# Reviewing a nanobody against a Desulfuromonadia NAD-binding protein

The starting design is a 114-residue nanobody that sits against helices and loops of an NAD-binding protein from Desulfuromonadia, possibly a single domain of it. Every structure and binding effect described here is a computed prediction, not a measurement.

Target sequence: MGEVGAATRMKFVVNLVQSELMVALAEGLVLGEKLGFNAEKILEVLESGGVASPLFNAKGRSIARGDFSRNLALKYVYEGLMQAKEVADKSSLELPAANAVAKVYEKAVKAGRGEEDFSAVIKELG

Starting nanobody: DVQLQESGGGLVQAGGSLRLSCAASGSINSKYELGWWRQAPGKEREFVARIDSSGKTTLADSVKGRFTISIDSAENTLALQMNRLKPEDTAVYYCFATYIRRYWGQGTQVTVSS

Modelled complex:
Amino acid sequence: MGEVGAATRMKFVVNLVQSELMVALAEGLVLGEKLGFNAEKILEVLESGGVASPLFNAKGRSIARGDFSRNLALKYVYEGLMQAKEVADKSSLELPAANAVAKVYEKAVKAGRGEEDFSAVIKELG
Amino acid sequence: DVQLQESGGGLVQAGGSLRLSCAASGSINSKYELGWWRQAPGKEREFVARIDSSGKTTLADSVKGRFTISIDSAENTLALQMNRLKPEDTAVYYCFATYIRRYWGQGTQVTVSS
Repeated sequence: MGEVGAATRMKFVVNLVQSELMVALAEGLVLGEKLGFNAEKILEVLESGGVASPLFNAKGRSIARGDFSRNLALKYVYEGLMQAKEVADKSSLELPAANAVAKVYEKAVKAGRGEEDFSAVIKELG
Repeated sequence: DVQLQESGGGLVQAGGSLRLSCAASGSINSKYELGWWRQAPGKEREFVARIDSSGKTTLADSVKGRFTISIDSAENTLALQMNRLKPEDTAVYYCFATYIRRYWGQGTQVTVSS
């Protein structure tokens, strides 16, 4: 049981990265559509390059279909992000991207989206 | 792009009813979530009601049981039926549509007098 604490600590790291990647994809899709590209084209380009990610592929395709049904609830991603920020604060680490991303998830929770998939953060951008 | 135009706002006595409409045009389709937010003077914009792309409706707790949201998909018209209005419902009501980009109407004023 000596690694139980390590597994919990690693979960905070993974949650942080996952939550930030989702917002990065969402902002990319919003920007790209404003610039005249459809979501499928944007995803093709992302998938063929150095920023390809299984998360982008799975969540990007769901967004492109208009499918926000819950795979991982947004409220839990927000809670995990806030826990990671608390750990960072206690360690005197400044995480500017996490701070900005947390505000996006907070807005989505206040808008009543906590039971939607965490990809629904895109609905609060723009 | 999507264009949204609200109508139906006005002045009503407490206990009364209003029906707001929002005409959507442009590149709108069945993937879009449609809904209503409102903003009272001195307050932040707050969620009122929405219909997501699967047809599921969500209403804010403060309006549940009094407001009903519906879509006429043949006309791309979103409606908000507001019954048993209270002075605290006074606000500018905004239609919104979102799928990837979020679009807002210009808003319509609803004033509920006591």

Numbering runs sequentially along each chain, without an antibody numbering scheme. Residues belong to the nanobody unless labelled as the target's; both chains have an E33.

CDR3 lies along the target's helices. I100 nestles among target L29, V30, E33, I63 and I122, while Y99 rests on target A64 and G66. T98 leans on target K123, R101 lies against target E33 and K34, and R102 forms a salt bridge with target E124.

In CDR1, K31 hydrogen-bonds to the backbone of target A64, and E33 pairs with target R113 and K123. In CDR2, R50 forms a salt bridge with target E116, and S53 hydrogen-bonds to the backbone of target G66. Framework residues W37 and F47 cover target A111.

Each design is compared with the baseline, the best design up to that point.

## 1. R50Q and I100K

With R50Q and I100K, the design is predicted to bind far worse. It has no reliable modelled pose, so explanations rest on the old contacts. Glutamine cannot keep R50's salt bridge to target E116, and lysine brings a charge into I100's largely nonpolar surroundings. Either could be responsible.

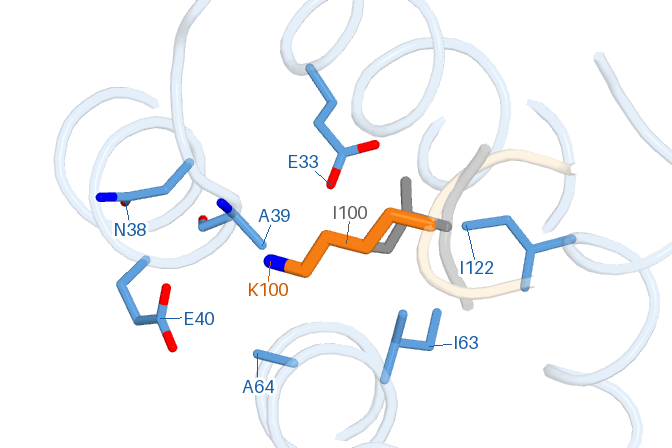
I100K laid onto the earlier pose near target E33, I63 and I122, with the old side chain gray, the new one orange and target residues blue. Here and below, any dashes link polar atoms that lie close in one sampled model; some don't hold up in repeat predictions, and the text doesn't count them.

## 2. Y99S and R101K

The CDR3 replacements Y99S and R101K are predicted to impair binding severely, and the nanobody's placement becomes uncertain. Serine lacks the ring that covered target A64 and G66, whereas lysine keeps R101's charge beside target E33 and K34. The lost ring is the likelier cause, though it is not tested alone.

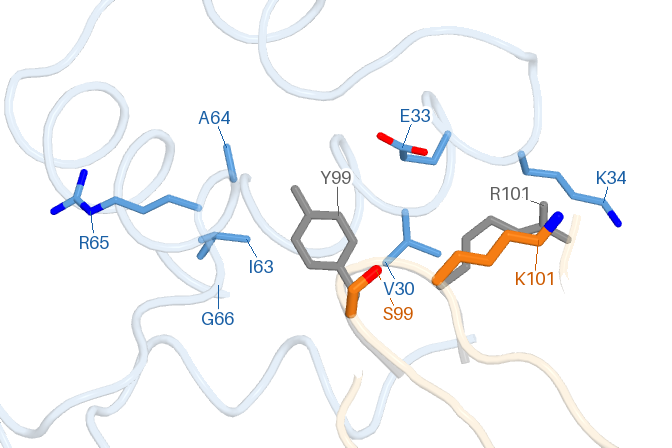
Y99S and R101K with target E33, K34, A64 and G66.

## 3. E33K and S53K

Predicted affinity falls sharply with E33K and S53K, and no dependable pose emerges. Lysine at 33 turns an attraction to target R113 and K123 into a likely repulsion. At 53, a long side chain replaces a small one lying close to the backbone of target G66.

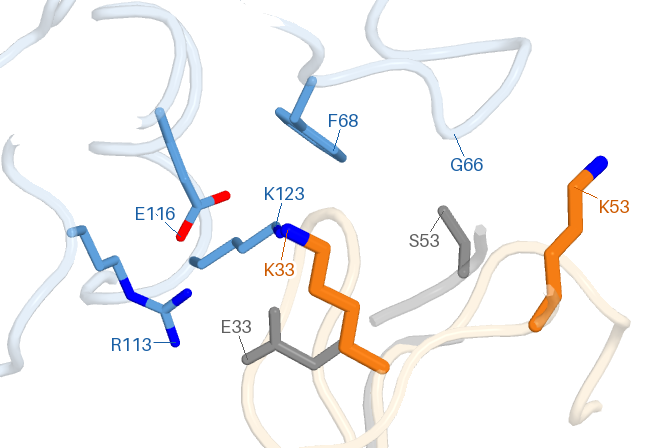
E33K and S53K laid onto the earlier pose near target G66, R113 and K123.

## 4. K31L and I100M

Combining K31L with I100M is predicted to weaken binding greatly, leaving the complex poorly defined. Leucine cannot offer a side-chain hydrogen bond to target A64. Methionine is hydrophobic like isoleucine, but is longer and unbranched, and may fit differently between target V30 and I63.

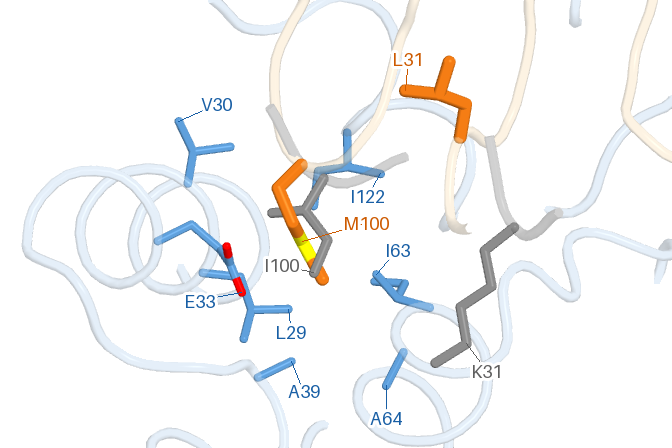
I100M and K31L with target V30, I63, A64 and I122.

## 5. S53G and R101L

S53G and R101L leave predicted binding about the same. Glycine gives up the hydrogen bond to target G66. Leucine keeps contact with target E33 and K34, adds target V30, and removes a positive charge near that lysine. Y99 also gains a hydrogen bond to the backbone of target I63. Gains and losses may cancel, but neither original side chain looks essential. The starting design remains the baseline.

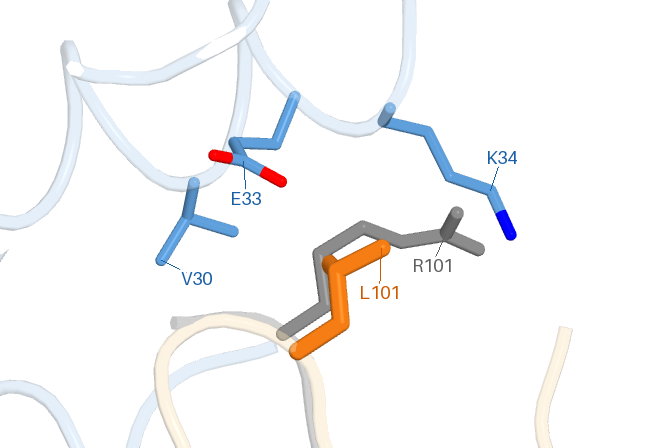
R101L beside target V30, E33 and K34.

## 6. E33H and R102S

The design carrying E33H and R102S is predicted to bind much more weakly and cannot be placed with confidence. Both replacements remove salt bridges: histidine cannot stand in for the acid facing target R113 and K123, and serine has no charge to offer target E124.

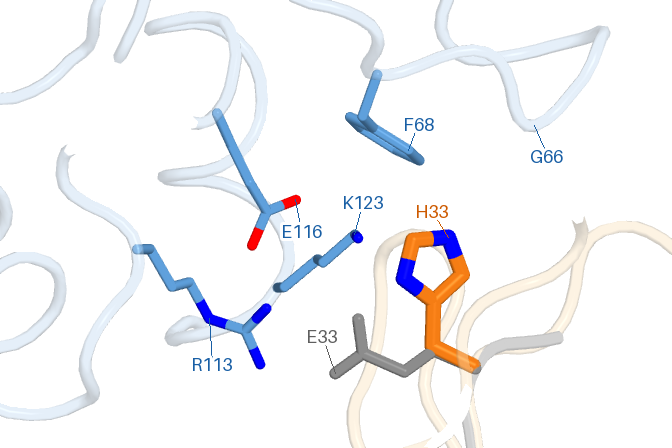
E33H laid onto the earlier pose near target R113, E116 and K123.

## 7. D52L and F96Y

D52L in CDR2 and F96Y in CDR3 are together predicted to improve binding. D52 only grazed target K123, whereas leucine rests against target E116; removing an acid near that glutamate plausibly helps. Position 96 just brushes target R113 with either ring.

Y99 gains contact with target F68 but loses its hydrogen bond to target A64, and R50 loses its bonds to target G112 and E116. Those bonds therefore appear dispensable. Both replacements enter the baseline.

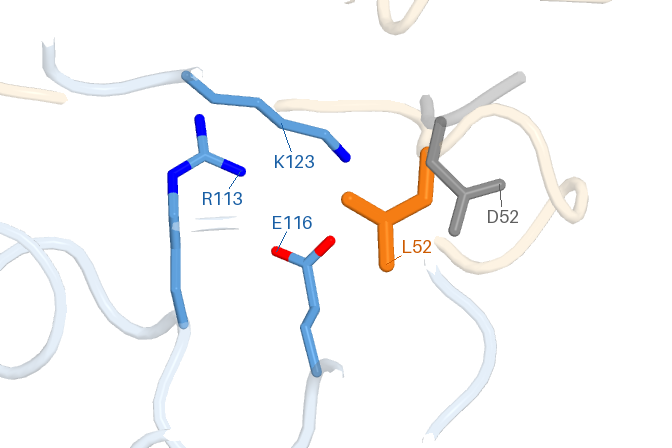
D52L with target R113, E116 and K123.

## 8. E33T and S53Y

Introducing E33T and S53Y makes predicted affinity drop steeply, with no trustworthy pose. Threonine adds no repelling charge, so simply losing the salt bridges to target R113 and K123 may be costly. Tyrosine could also crowd the target loop at G66.

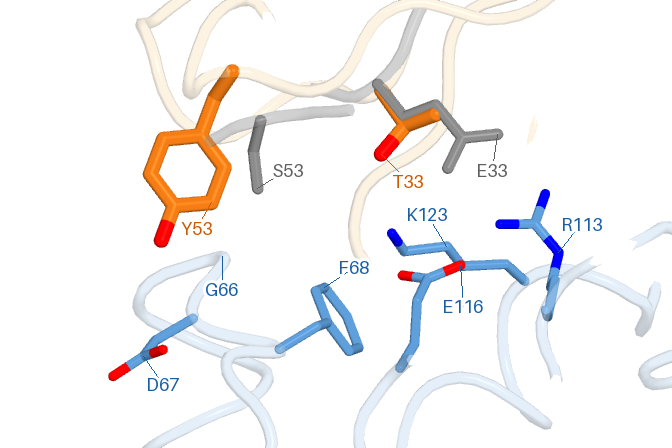
E33T and S53Y laid onto the earlier pose near target G66, F68, R113 and K123.

## 9. S53H and T98E

With S53H and T98E, the nanobody is predicted to bind far worse, and its position is unresolved. Histidine adds bulk beside target G66. Glutamate might seem a natural partner for target K123, which T98 touches, but E33 already pairs with that lysine. A second acid may be hard to accommodate there.

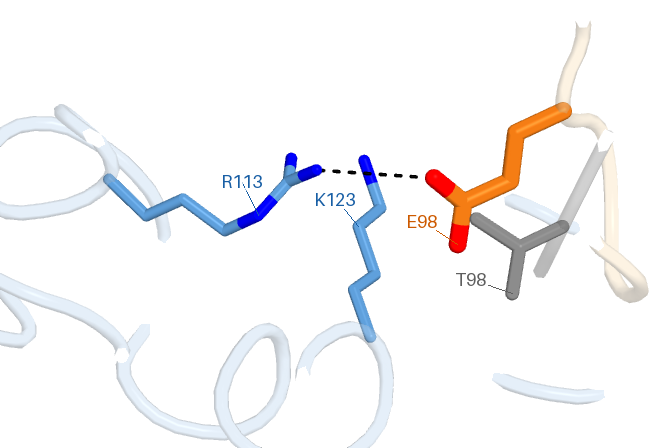
T98E near target R113 and K123.

## 10. Y99S and I100L

Y99S paired with I100L is predicted to impair binding heavily, again without a settled pose. Serine abandons the ring's contacts with target A64, G66 and F68, while leucine shifts the branch point of the neighbouring side chain. A second large loss with Y99S, under a different partner, strengthens the suspicion that the ring matters.

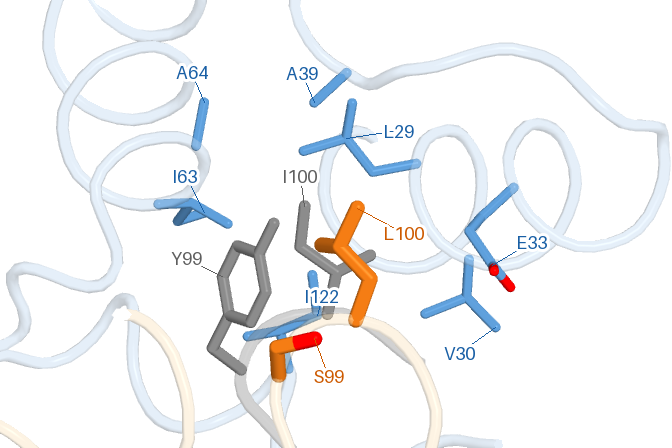
I100L and Y99S with target L29, V30, I63 and A64.

## 11. Y96H and I100H

Predicted affinity is essentially unchanged by Y96H and I100H. H96 makes no lasting contact. H100 keeps target E33 and I122 but lets go of target L29, V30 and I63. New hydrogen bonds from T98 and Y99 to the backbone of target K123 and I63, respectively, may compensate. Position 100 can thus accept a somewhat polar ring in this setting. The baseline stands.

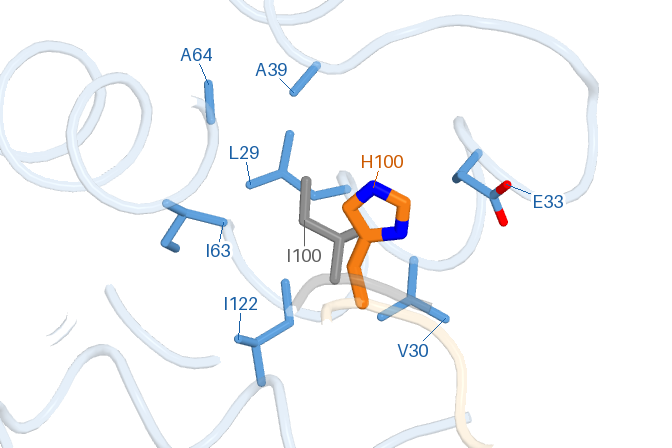
I100H among target L29, V30, E33, I63 and I122.

## 12. S53L and Y99A

S53L with Y99A is predicted to bind worse, though a pose is retained. Leucine loses the hydrogen bond to target G66, and alanine only skims target F68, I122 and K123. K31 also loses its hydrogen bond to target A64. Since design 5 tolerates losing the bond from S53, the missing ring or leucine's bulk is the likelier cause.

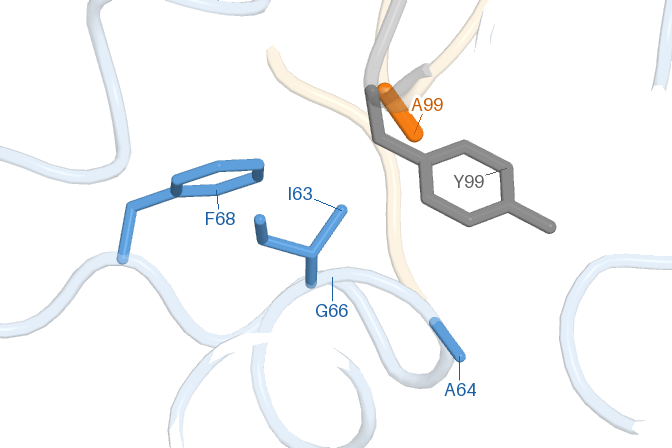
Y99A with target I63, A64, G66 and F68.

## 13. K31Q and T98E

Predicted affinity falls a long way with K31Q and T98E, and the model finds no convincing arrangement. Glutamine is shorter and uncharged where K31 reached the backbone of target A64 and lay along target R65 and G66. T98E has now accompanied two large losses, which counts against an acid here without clearing K31Q.

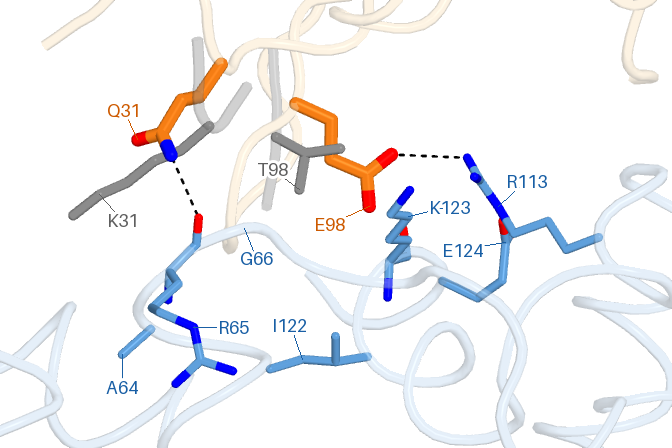
K31Q and T98E with target A64, R65, R113 and K123.

## 14. Y99W and I100V

Y99W and I100V make little difference to predicted binding. Tryptophan keeps contact with target A64 and F68 and hydrogen-bonds to the backbone of target I63. The smaller valine retains target L29, V30 and E33 but no longer reaches target I63 or I122. Another large aromatic seems able to serve at 99, but neither replacement is kept.

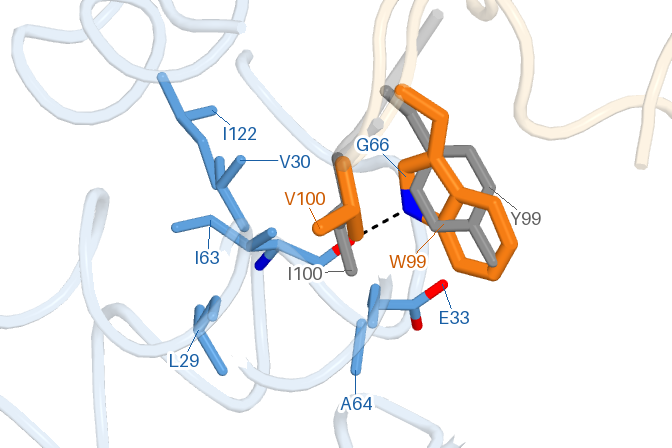
I100V and Y99W with target L29, V30, I63 and A64.

## 15. L34M and R101S

With L34M and R101S, the design is predicted to bind more tightly. Position 34 in CDR1 has no persistent target contact before or after, so any effect there is presumably indirect. Serine at 101 hydrogen-bonds to target E33 and removes the positive charge beside target K34. Leucine also removed that charge in design 5 with no net gain, so the hydrogen bond or M34 may contribute. Both replacements join the baseline.

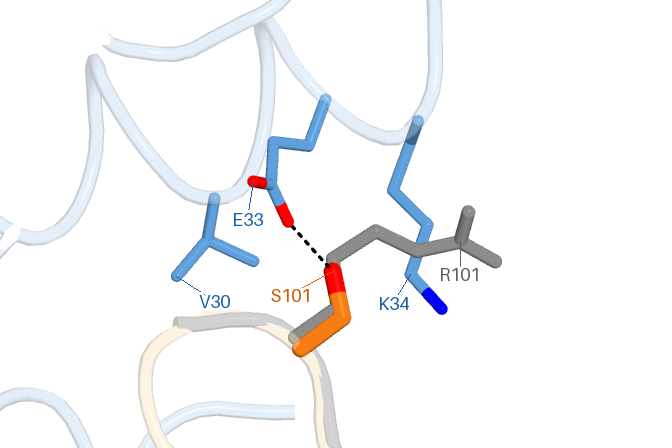
R101S beside target V30, E33 and K34.

## 16. E33R and L52Y

E33R and L52Y are predicted to weaken binding drastically, and no pose is well supported. Arginine confronts target R113 and K123 with their own charge, while tyrosine enlarges the side chain against target E116. The result matches the other replacements of E33, so it says little about tyrosine at 52.

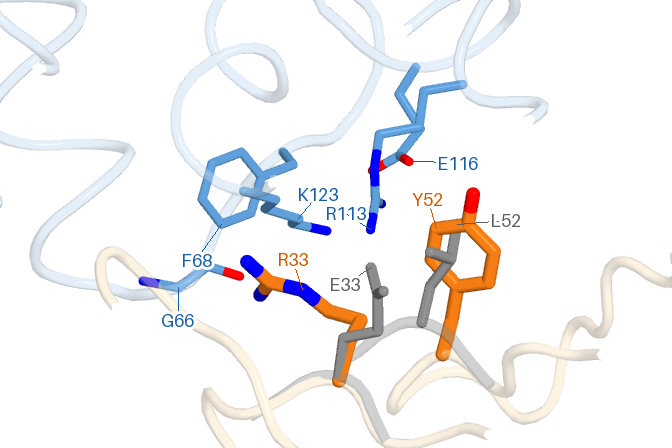
E33R and L52Y laid onto the earlier pose near target R113, E116 and K123.

## 17. T58V and T98V

Predicted affinity rises with T58V and T98V, each of which swaps a hydroxyl for a methyl group. Position 58 in CDR2 still only brushes target G112. V98 keeps the contact with target K123, whose hydrocarbon stem may suit a nonpolar neighbour. F47 regains contact with target A111, as does Y99 with target G66. The contacts do not reveal which replacement matters more, and both are kept.

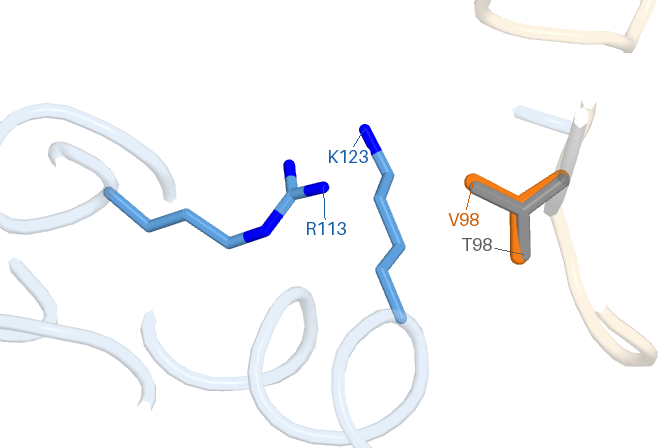
T98V near target R113 and K123.

## The resulting nanobody

Design 17 is the best overall, carrying L34M, D52L, T58V, F96Y, T98V and R101S. It is predicted to bind far better than the starting design, and its interface is modelled with confidence.

Final sequence: DVQLQESGGGLVQAGGSLRLSCAASGSINSKYEMGWWRQAPGKEREFVARILSSGKTVLADSVKGRFTISIDSAENTLALQMNRLKPEDTAVYYCYAVYISRYWGQGTQVTVSS

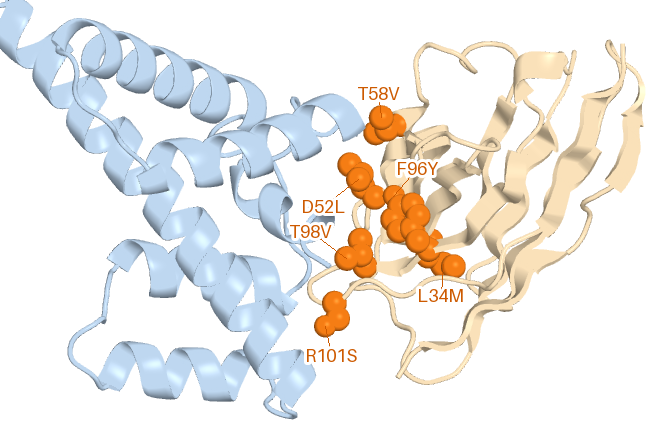
The final complex, with the target pale blue, the nanobody pale orange and side chains that differ from the start as orange spheres.

## What this target wants

Because replacements come in pairs, individual preferences are inferences. The predictions most consistently favor an acid at 33, facing target R113 and K123, and a large aromatic at 99, over target A64 and F68. Every design that replaces E33 or shrinks Y99 is predicted to bind worse.

They favor a small residue at 53 beside target G66, leucine at 52 against target E116, valine at 98 against target K123, and serine at 101 bonding to target E33. Isoleucine at 100 spans the nonpolar patch of target L29, V30, I63 and I122, although valine and histidine are tolerated with their partner replacements.

K31, R50 and R102 are worth keeping, since they are only ever replaced in designs with large predicted losses, and W37 and F47 supply the framework contact with target A111. The predictions argue against a positive or neutral residue at 33, bulk at 53, glutamate at 98 and a small side chain at 99.